# A helical minibinder against RuvC

The binder covers a surface of bacterial RuvC, the crossover junction endodeoxyribonuclease, made of helices, the loops that follow them and a neighbouring stretch of strand. It is a 73-residue miniprotein that faces the target with its first and third helices.

Target sequence: MGVDPGTARCGWGVVAEEEGVLSAVGFGCLSTPASLGQVERLLRIHQGLTEILIRYAPDEVAVEQLFFNRNVTSALAVGEARGVALLAAGQQGLPVGEYTPSQVKEALTGSGRASKDELRMVVVMTLGLESPPRPDDVSDALGIALTHIFHRQLSLT

Starting binder: RRFLVLRRLAKQIFRRMKKEGIDSDPLKDQYSEFIEFIQNSDEDDEEEYKKGLQIMVDIHEKYLELKKEHEQQ

This is the structural model for those sequences.
Amino acid sequence: MGVDPGTARCGWGVVAEEEGVLSAVGFGCLSTPASLGQVERLLRIHQGLTEILIRYAPDEVAVEQLFFNRNVTSALAVGEARGVALLAAGQQGLPVGEYTPSQVKEALTGSGRASKDELRMVVVMTLGLESPPRPDDVSDALGIALTHIFHRQLSLT
Amino acid sequence: RRFLVLRRLAKQIFRRMKKEGIDSDPLKDQYSEFIEFIQNSDEDDEEEYKKGLQIMVDIHEKYLELKKEHEQQ
């Protein structure tokens, strides 16, 4: 399962590989209202991710690693949501892969400088979808899941 | 490396068609064009890469058309 963490929106996507075919088994976005306090938002994200992990029972979790030089306020919020995602995976005893934005771009397109639109196009084509899922956080989460699968394949050779 | 990724995409589309029972014959010419293109092109040239990507987009769109036709049968 790939996770694109955030407090307002947390994208998630479950990708399966069967007989060399990659498919999206389930995907969605956890949203929390801005009117809630941060503790309640994080609690809801944790509960939602835990339910998804139980429902789909993935073998592994992949999470995007923060790369520095971001705005401090947004980095803290993403870091909190990311910590919640790591905890949920850890409570299920699942292995976790972590990938920088550059690693995701490199794995999906062969270039660490690929555009977001190119990444989403590759996700759509790799999974046999008609169009990128909405919101964009969902497509990004599927991309993280694919990155993990591609890194796993390289590690096994 | 970029062309290896595009080749991986093509393999995914054809493997998916096989698993779904969709005849890939209508795509054979497009796939041959793609393979010839990447063998004769420089992946470090951004314009050459964009052409390769567009061929892949065209293959994916054809797959979606074939999938729709197959589901109506």

All structures and binding effects here are computed estimates that would need testing at the bench. Each mutant is made from, and compared with, the baseline, meaning the best design so far. Changes are always to the binder.

## The N-terminus and the target's G110 loop

Next to the starting baseline, the mutant with R to M at position 2 and L to M at position 4 is predicted to bind better. R2 lies against target G110 and S111, whereas M2 keeps only G110, and position 4 has no lasting contact. Binder R8 gains a hydrogen bond to the target's L108 backbone, while several helix 3 contacts loosen. The contacts do not clearly explain the gain. Both changes carry forward.

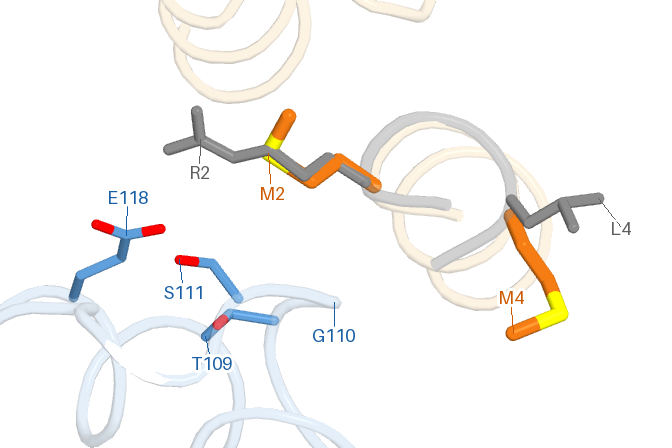
R to M at position 2 and L to M at position 4 near target T109, G110 and S111, with old side chains gray, new ones orange and target residues blue. Dashes in these pictures mark polar contacts in a single prediction; the description keeps to bonds found in a majority of the models.

Introducing M to R at position 2 and L to F at position 53 is expected to leave binding about the same. R2 still meets target G110. On helix 3, L53 touches target E118 and M125, and the larger ring also reaches M121 and V122. The changes may offset each other or both be neutral. The baseline stays.

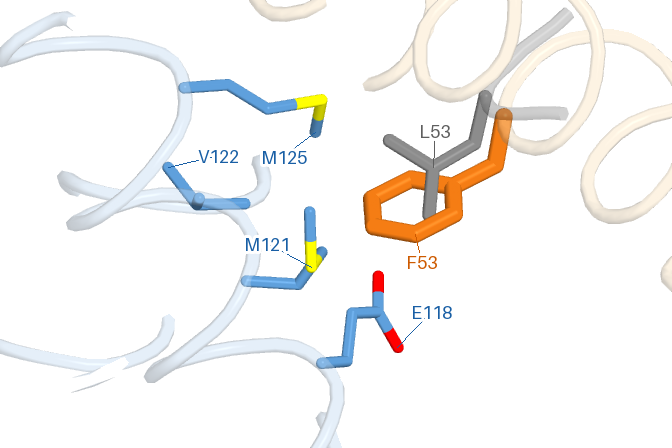
L to F at position 53, with target E118, M121, V122 and M125.

For M to R at position 2, Q to A at position 30 and I to L at position 59, predicted binding is weaker than the baseline's. R2 adds a salt bridge to target E118 and a hydrogen bond to the T109 backbone, while the other two positions stay off the target. Binder Y63 loses target G128. Extra polar contacts do not guarantee a better design.

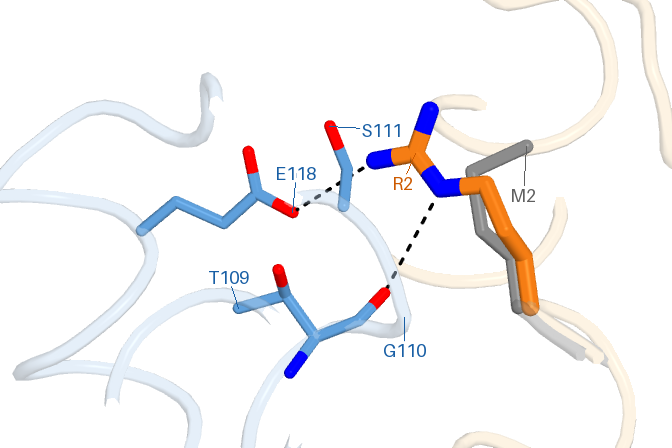
M to R at position 2, with target T109, G110, S111 and E118.

## The target's G128 to E130 loop

Following M to R at position 2, Y to K at position 49 and H to F at position 60, modelled binding is reduced. R2 only grazes the target, and K49 lacks the tyrosine's hydrogen bond to target E118. F60 covers target V124, M125 and G128 as histidine does, but without a ring nitrogen it cannot bond to the L129 backbone, which may contribute to the drop.

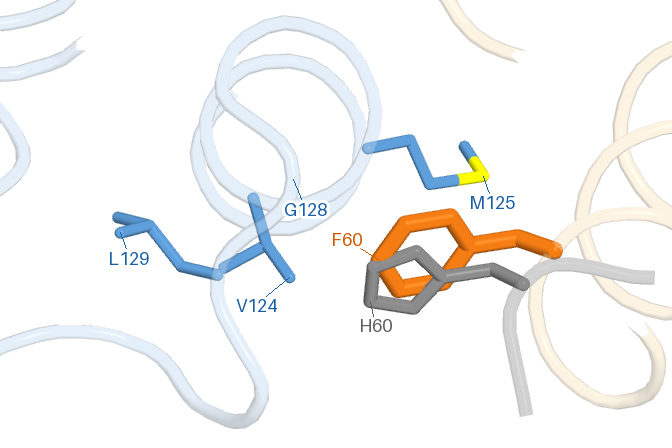
H to F at position 60, with target V124, M125, G128 and L129.

Compared with the baseline, the mutant with M to A at position 2, R to E at position 15 and L to F at position 64 is predicted to bind worse. A2 hardly reaches target G110, and E15 brings negative charge toward a region containing target E18 and E19. F64 extends the leucine's contact with target E130 to G128 and L129, but binder Y63 loses G128.

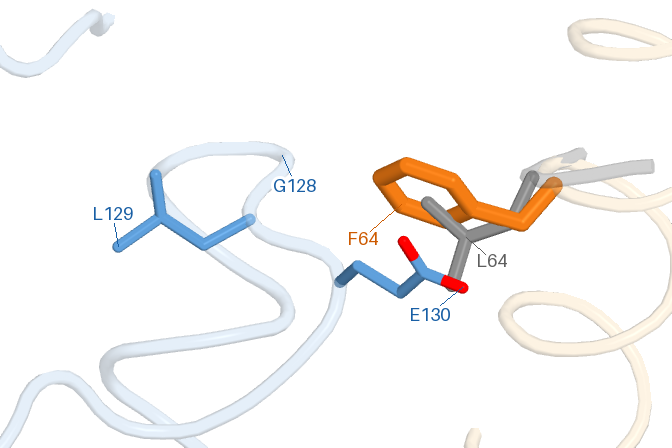
L to F at position 64, with target G128, L129 and E130.

Introducing M to T at position 2, R to Y at position 16 and L to Y at position 64 is expected to lower binding sharply. T2 makes only glancing contact, and Y64 adds target L129. Y16 keeps the arginine's contacts with target V21, L127 and G128 and its backbone hydrogen bonds to L22 and T126, adding another to L127. The contacts do not explain so large a fall, though the lost positive charge may matter.

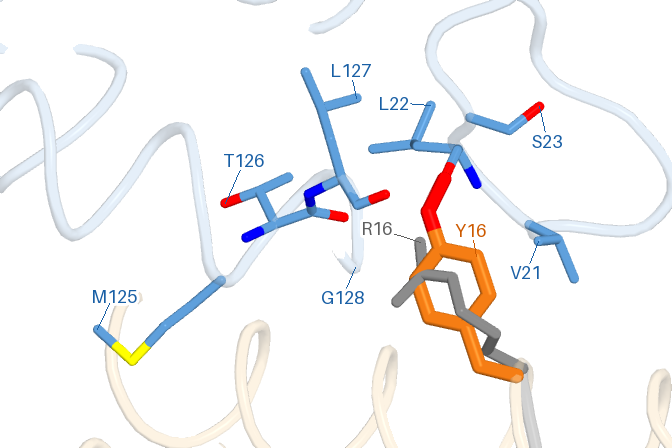
R to Y at position 16, with target V21, L22, T126, L127 and G128.

## The inward faces of helices 1 and 3

With Q to L at position 12, L to I at position 53 and K to D at position 67, computed binding is weaker than the baseline's. Q12 hydrogen-bonds to the backbone of target G20 and L22, which leucine cannot do, and L12 rests on T126 instead. I53 trades target E118 and M125 for M121, and D67 loses a faint contact. Binder R8 also loses its backbone hydrogen bonds.

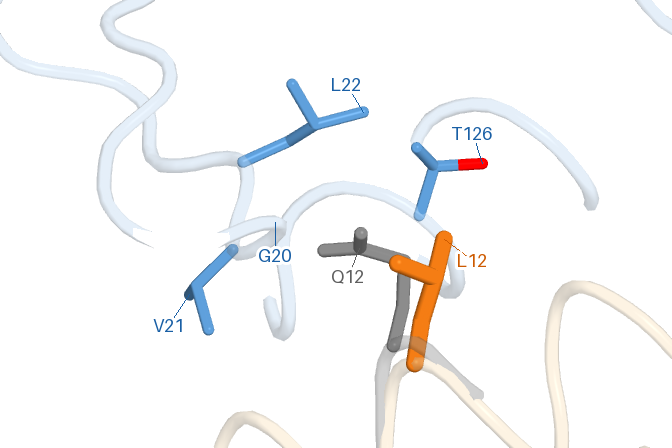
Q to L at position 12, with target G20, V21, L22 and T126.

Following L to N at position 53 and Y to R at position 63, predicted binding is greatly reduced. Small, polar N53 only brushes target M125, probably a poor match for this largely nonpolar patch. R63 hydrogen-bonds to the target's G128 backbone where the tyrosine lay against it, and binder H60 loses contact with that glycine.

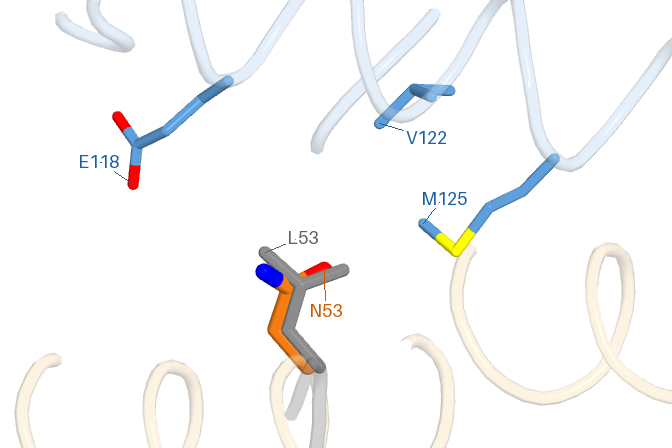
L to N at position 53, with target E118, V122 and M125.

Next to the baseline, the mutant with M to Q at position 2 and R to L at position 8 binds worse in the model. Q2 retains target G110. L8 still touches target F150 but cannot replace the arginine's hydrogen bonds to the A107 and L108 backbone. These residues lie near a helix end, where exposed carbonyls suit a positively charged donor.

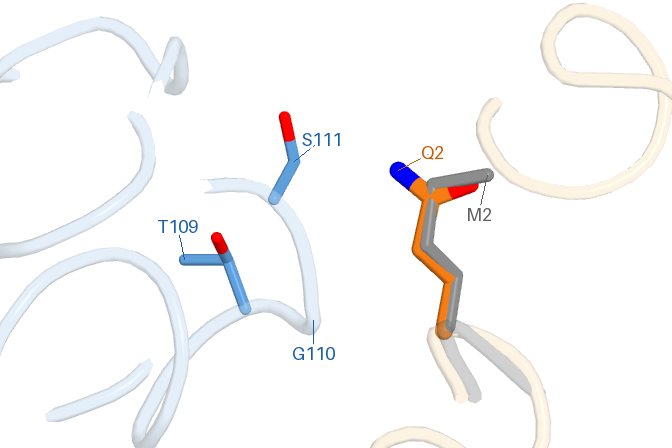
M to Q at position 2, with target T109, G110 and S111.

Introducing K to R at position 19 and H to L at position 60 is predicted to lower binding severely. In the baseline, K19 forms a salt bridge with target E18, and H60 bonds to the L129 backbone. The mutant cannot be placed reliably on the target, so its contacts are unknown. Arginine keeps the charge, which makes the lost histidine the likelier cause, though this is inference.

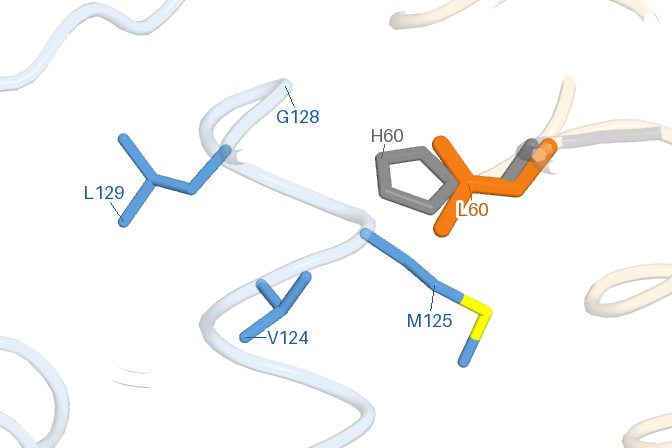
H to L at position 60, with target V124, M125, G128 and L129.

For M to L at position 2, Q to M at position 12 and I to V at position 13, expected binding is weaker than the baseline's. L2 keeps target G110, and V13 loses a light touch on M125. M12 lies against target V21 and L22 without the glutamine's hydrogen bonds, again leaving that backbone without its polar partner.

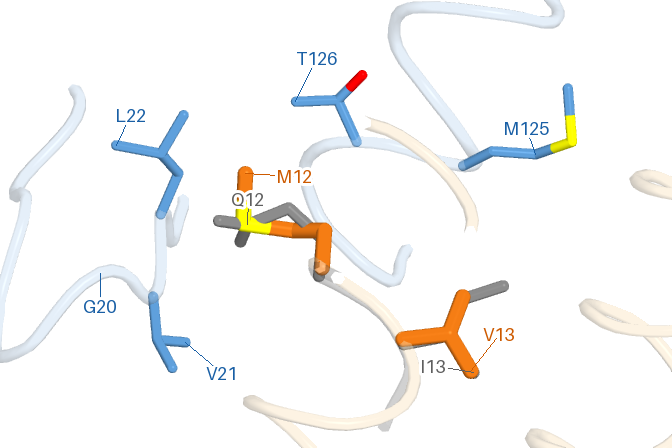
Q to M at position 12 and I to V at position 13, with target G20, V21, L22 and M125.

Following E to D at position 47 and L to A at position 53, computed binding is reduced. Position 47 is off the interface in both forms, while A53 is too short to reach target E118 and M125. The lost bulk at position 53 is the most plausible cause.

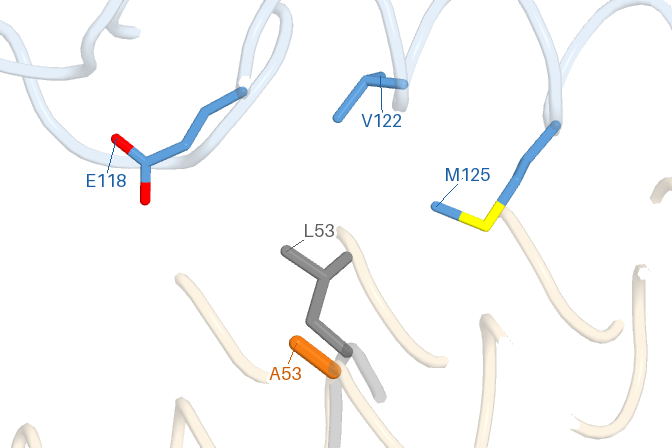
L to A at position 53, with target E118, V122 and M125.

Compared with the baseline, the mutant with V to W at position 5, Q to Y at position 12 and L to V at position 64 is predicted to bind about equally well. W5 leaves target L108, reaches G110 and V122, and bonds to the T109 backbone. Y12 gives up the glutamine's hydrogen bonds but covers target L22, T126 and F150 and bonds to Q153. V64 keeps target E130. The new contacts may compensate for the old, and the baseline stays.

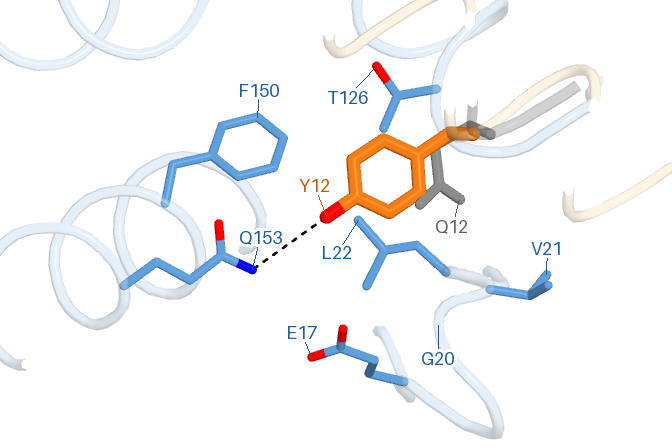
Q to Y at position 12, with target L22, T126, F150 and Q153.

Introducing L to D at position 9, Q to I at position 12 and L to M at position 53 is expected to lower binding. D9 keeps target T126 but loses M125, and a charge is probably costly in this nonpolar spot. I12 touches target L22, T126 and F150 without hydrogen bonding, and M53 only skims the target helix.

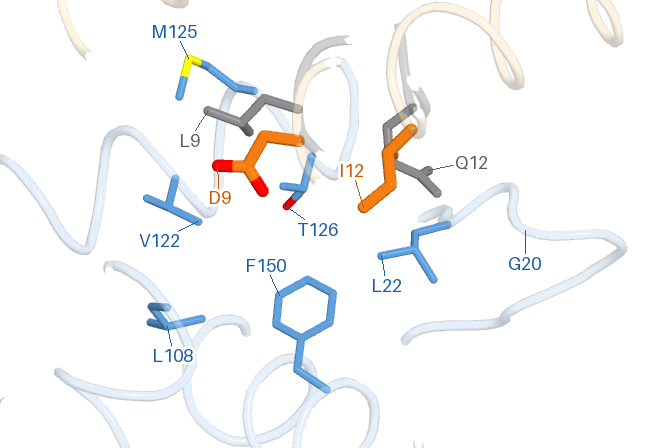
Q to I at position 12 and L to D at position 9, with target L22, M125, T126 and F150.

## Helix 3 and the rim near target E18

With M to L at position 2 and L to Y at position 64, modelled binding is weaker than the baseline's. L2 keeps target G110, and Y64 adds L129 to the E130 contact, while binder Y63 loses G128. Every mutant with a ring at position 64 is predicted to fare worse, though none tests it alone.

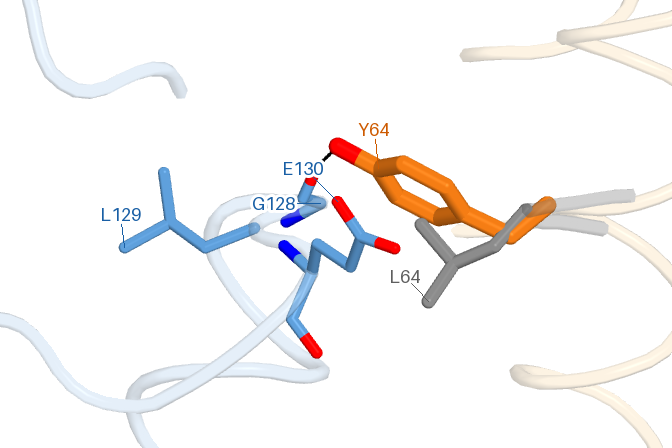
L to Y at position 64, with target G128, L129 and E130.

Following R to S at position 1, Y to H at position 49 and L to F at position 53, predicted binding is enhanced. Position 1 stays marginal, and H49 drops the hydrogen bond to target E118. F53 again spans target E118, M121, V122 and M125, and binder M56 regains M125. Fuller nonpolar coverage is a plausible reason, but F53 earlier came out level alongside R2, so it cannot take sole credit. All three changes enter the baseline.

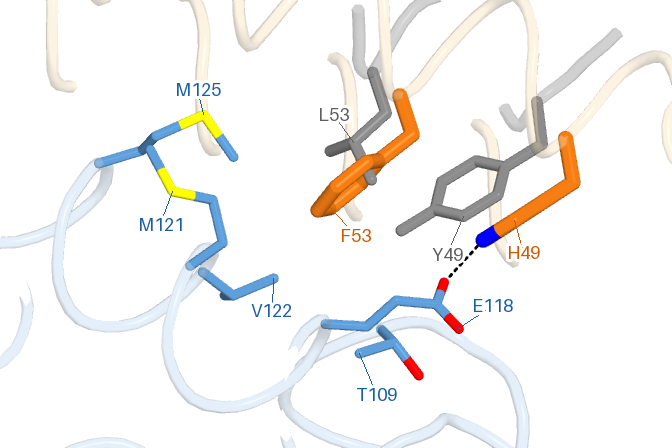
L to F at position 53 and Y to H at position 49, with target E118, M121, V122 and M125.

Next to this baseline, the mutant with R to L at position 15 and K to E at position 19 is predicted to bind worse. L15 keeps the arginine's contact with target G20. The new glutamate loses the salt bridge to target E18 and only grazes V21, probably because like charges repel.

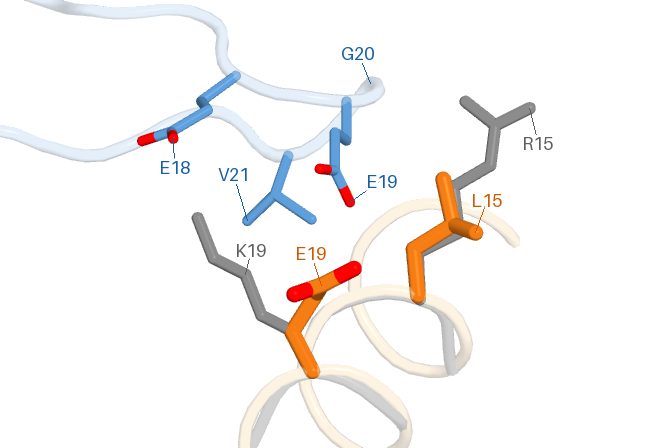
R to L at position 15 and K to E at position 19, with target E18, E19, G20 and V21.

Introducing R to K at positions 8 and 15 and R to I at position 16 is expected to lower binding steeply. K8 keeps target F150 but bonds to Q153 instead of the A107 backbone, and K15 loosens from G20. I16 loses the backbone hydrogen bonds to target L22 and T126 and makes only faint contact. The arginines' reach and multiple donor groups probably matter here.

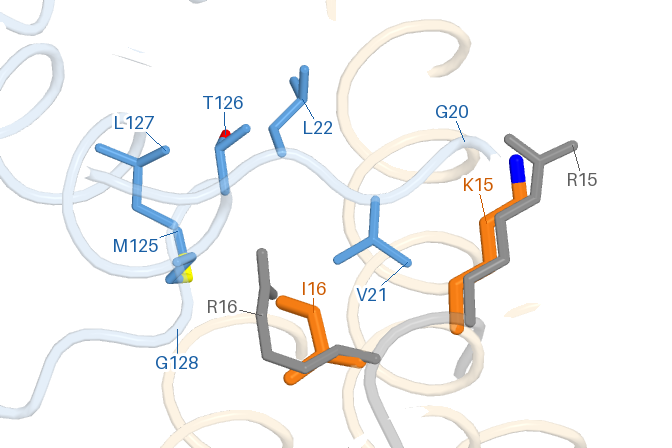
R to I at position 16 and R to K at position 15, with target G20, V21, L22, T126 and L127.

For E to Q at position 61 and Q to A at position 72, computed binding is on par with the baseline's. Neither helix 3 position holds a contact with the target before or after, and the baseline stays.

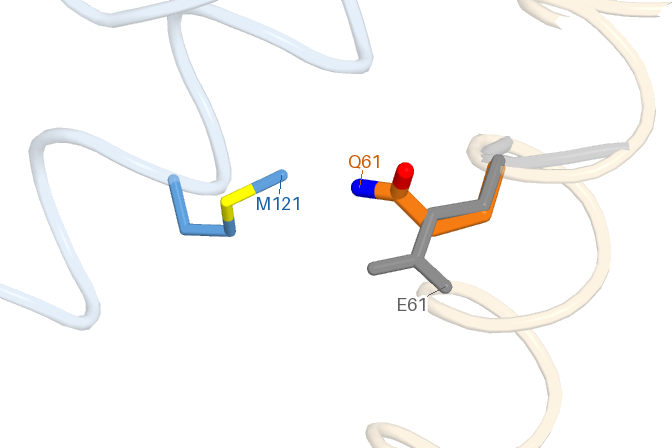
E to Q at position 61, with target M121.

## The resulting design and the surface it covers

The best design carries S1, M2, M4, H49 and F53. It is predicted to bind far better than the starting binder, with a confidently modelled interface.

Final binder: SMFMVLRRLAKQIFRRMKKEGIDSDPLKDQYSEFIEFIQNSDEDDEEEHKKGFQIMVDIHEKYLELKKEHEQQ

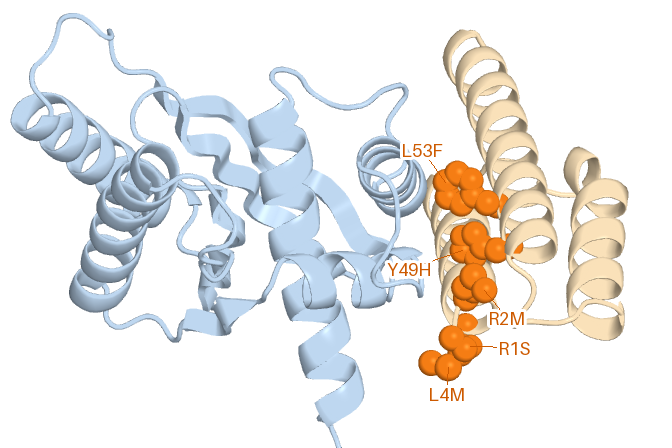
The whole final complex, with the target pale blue, the binder pale orange and side chains that differ from the start as orange spheres.

Because changes come in groups, individual preferences are inferences. The predictions favor a nonpolar centre over the target helix bearing M121, V122 and M125, supplied by binder L9, F53, M56 and V57, with V5 beside it on target L108 and T109. Position 53 suits a large hydrophobic side chain, ideally phenylalanine among those tried.

Around that centre, they favor side chains that hydrogen-bond to the target backbone: binder R8 to A107, Q12 to G20 and L22, R16 to L22 and T126, and H60 to L129. Tyrosine at position 12, bonding elsewhere, is tolerated in one combination. At the edges, they favor binder K19 opposite target E18, M2 against G110, Y63 against G128 and an aliphatic residue at position 64.

They disfavor small or polar residues at position 53, acids at positions 9, 15 and 19, purely nonpolar residues at positions 8, 12 and 60, rings at position 64, and replacing R16.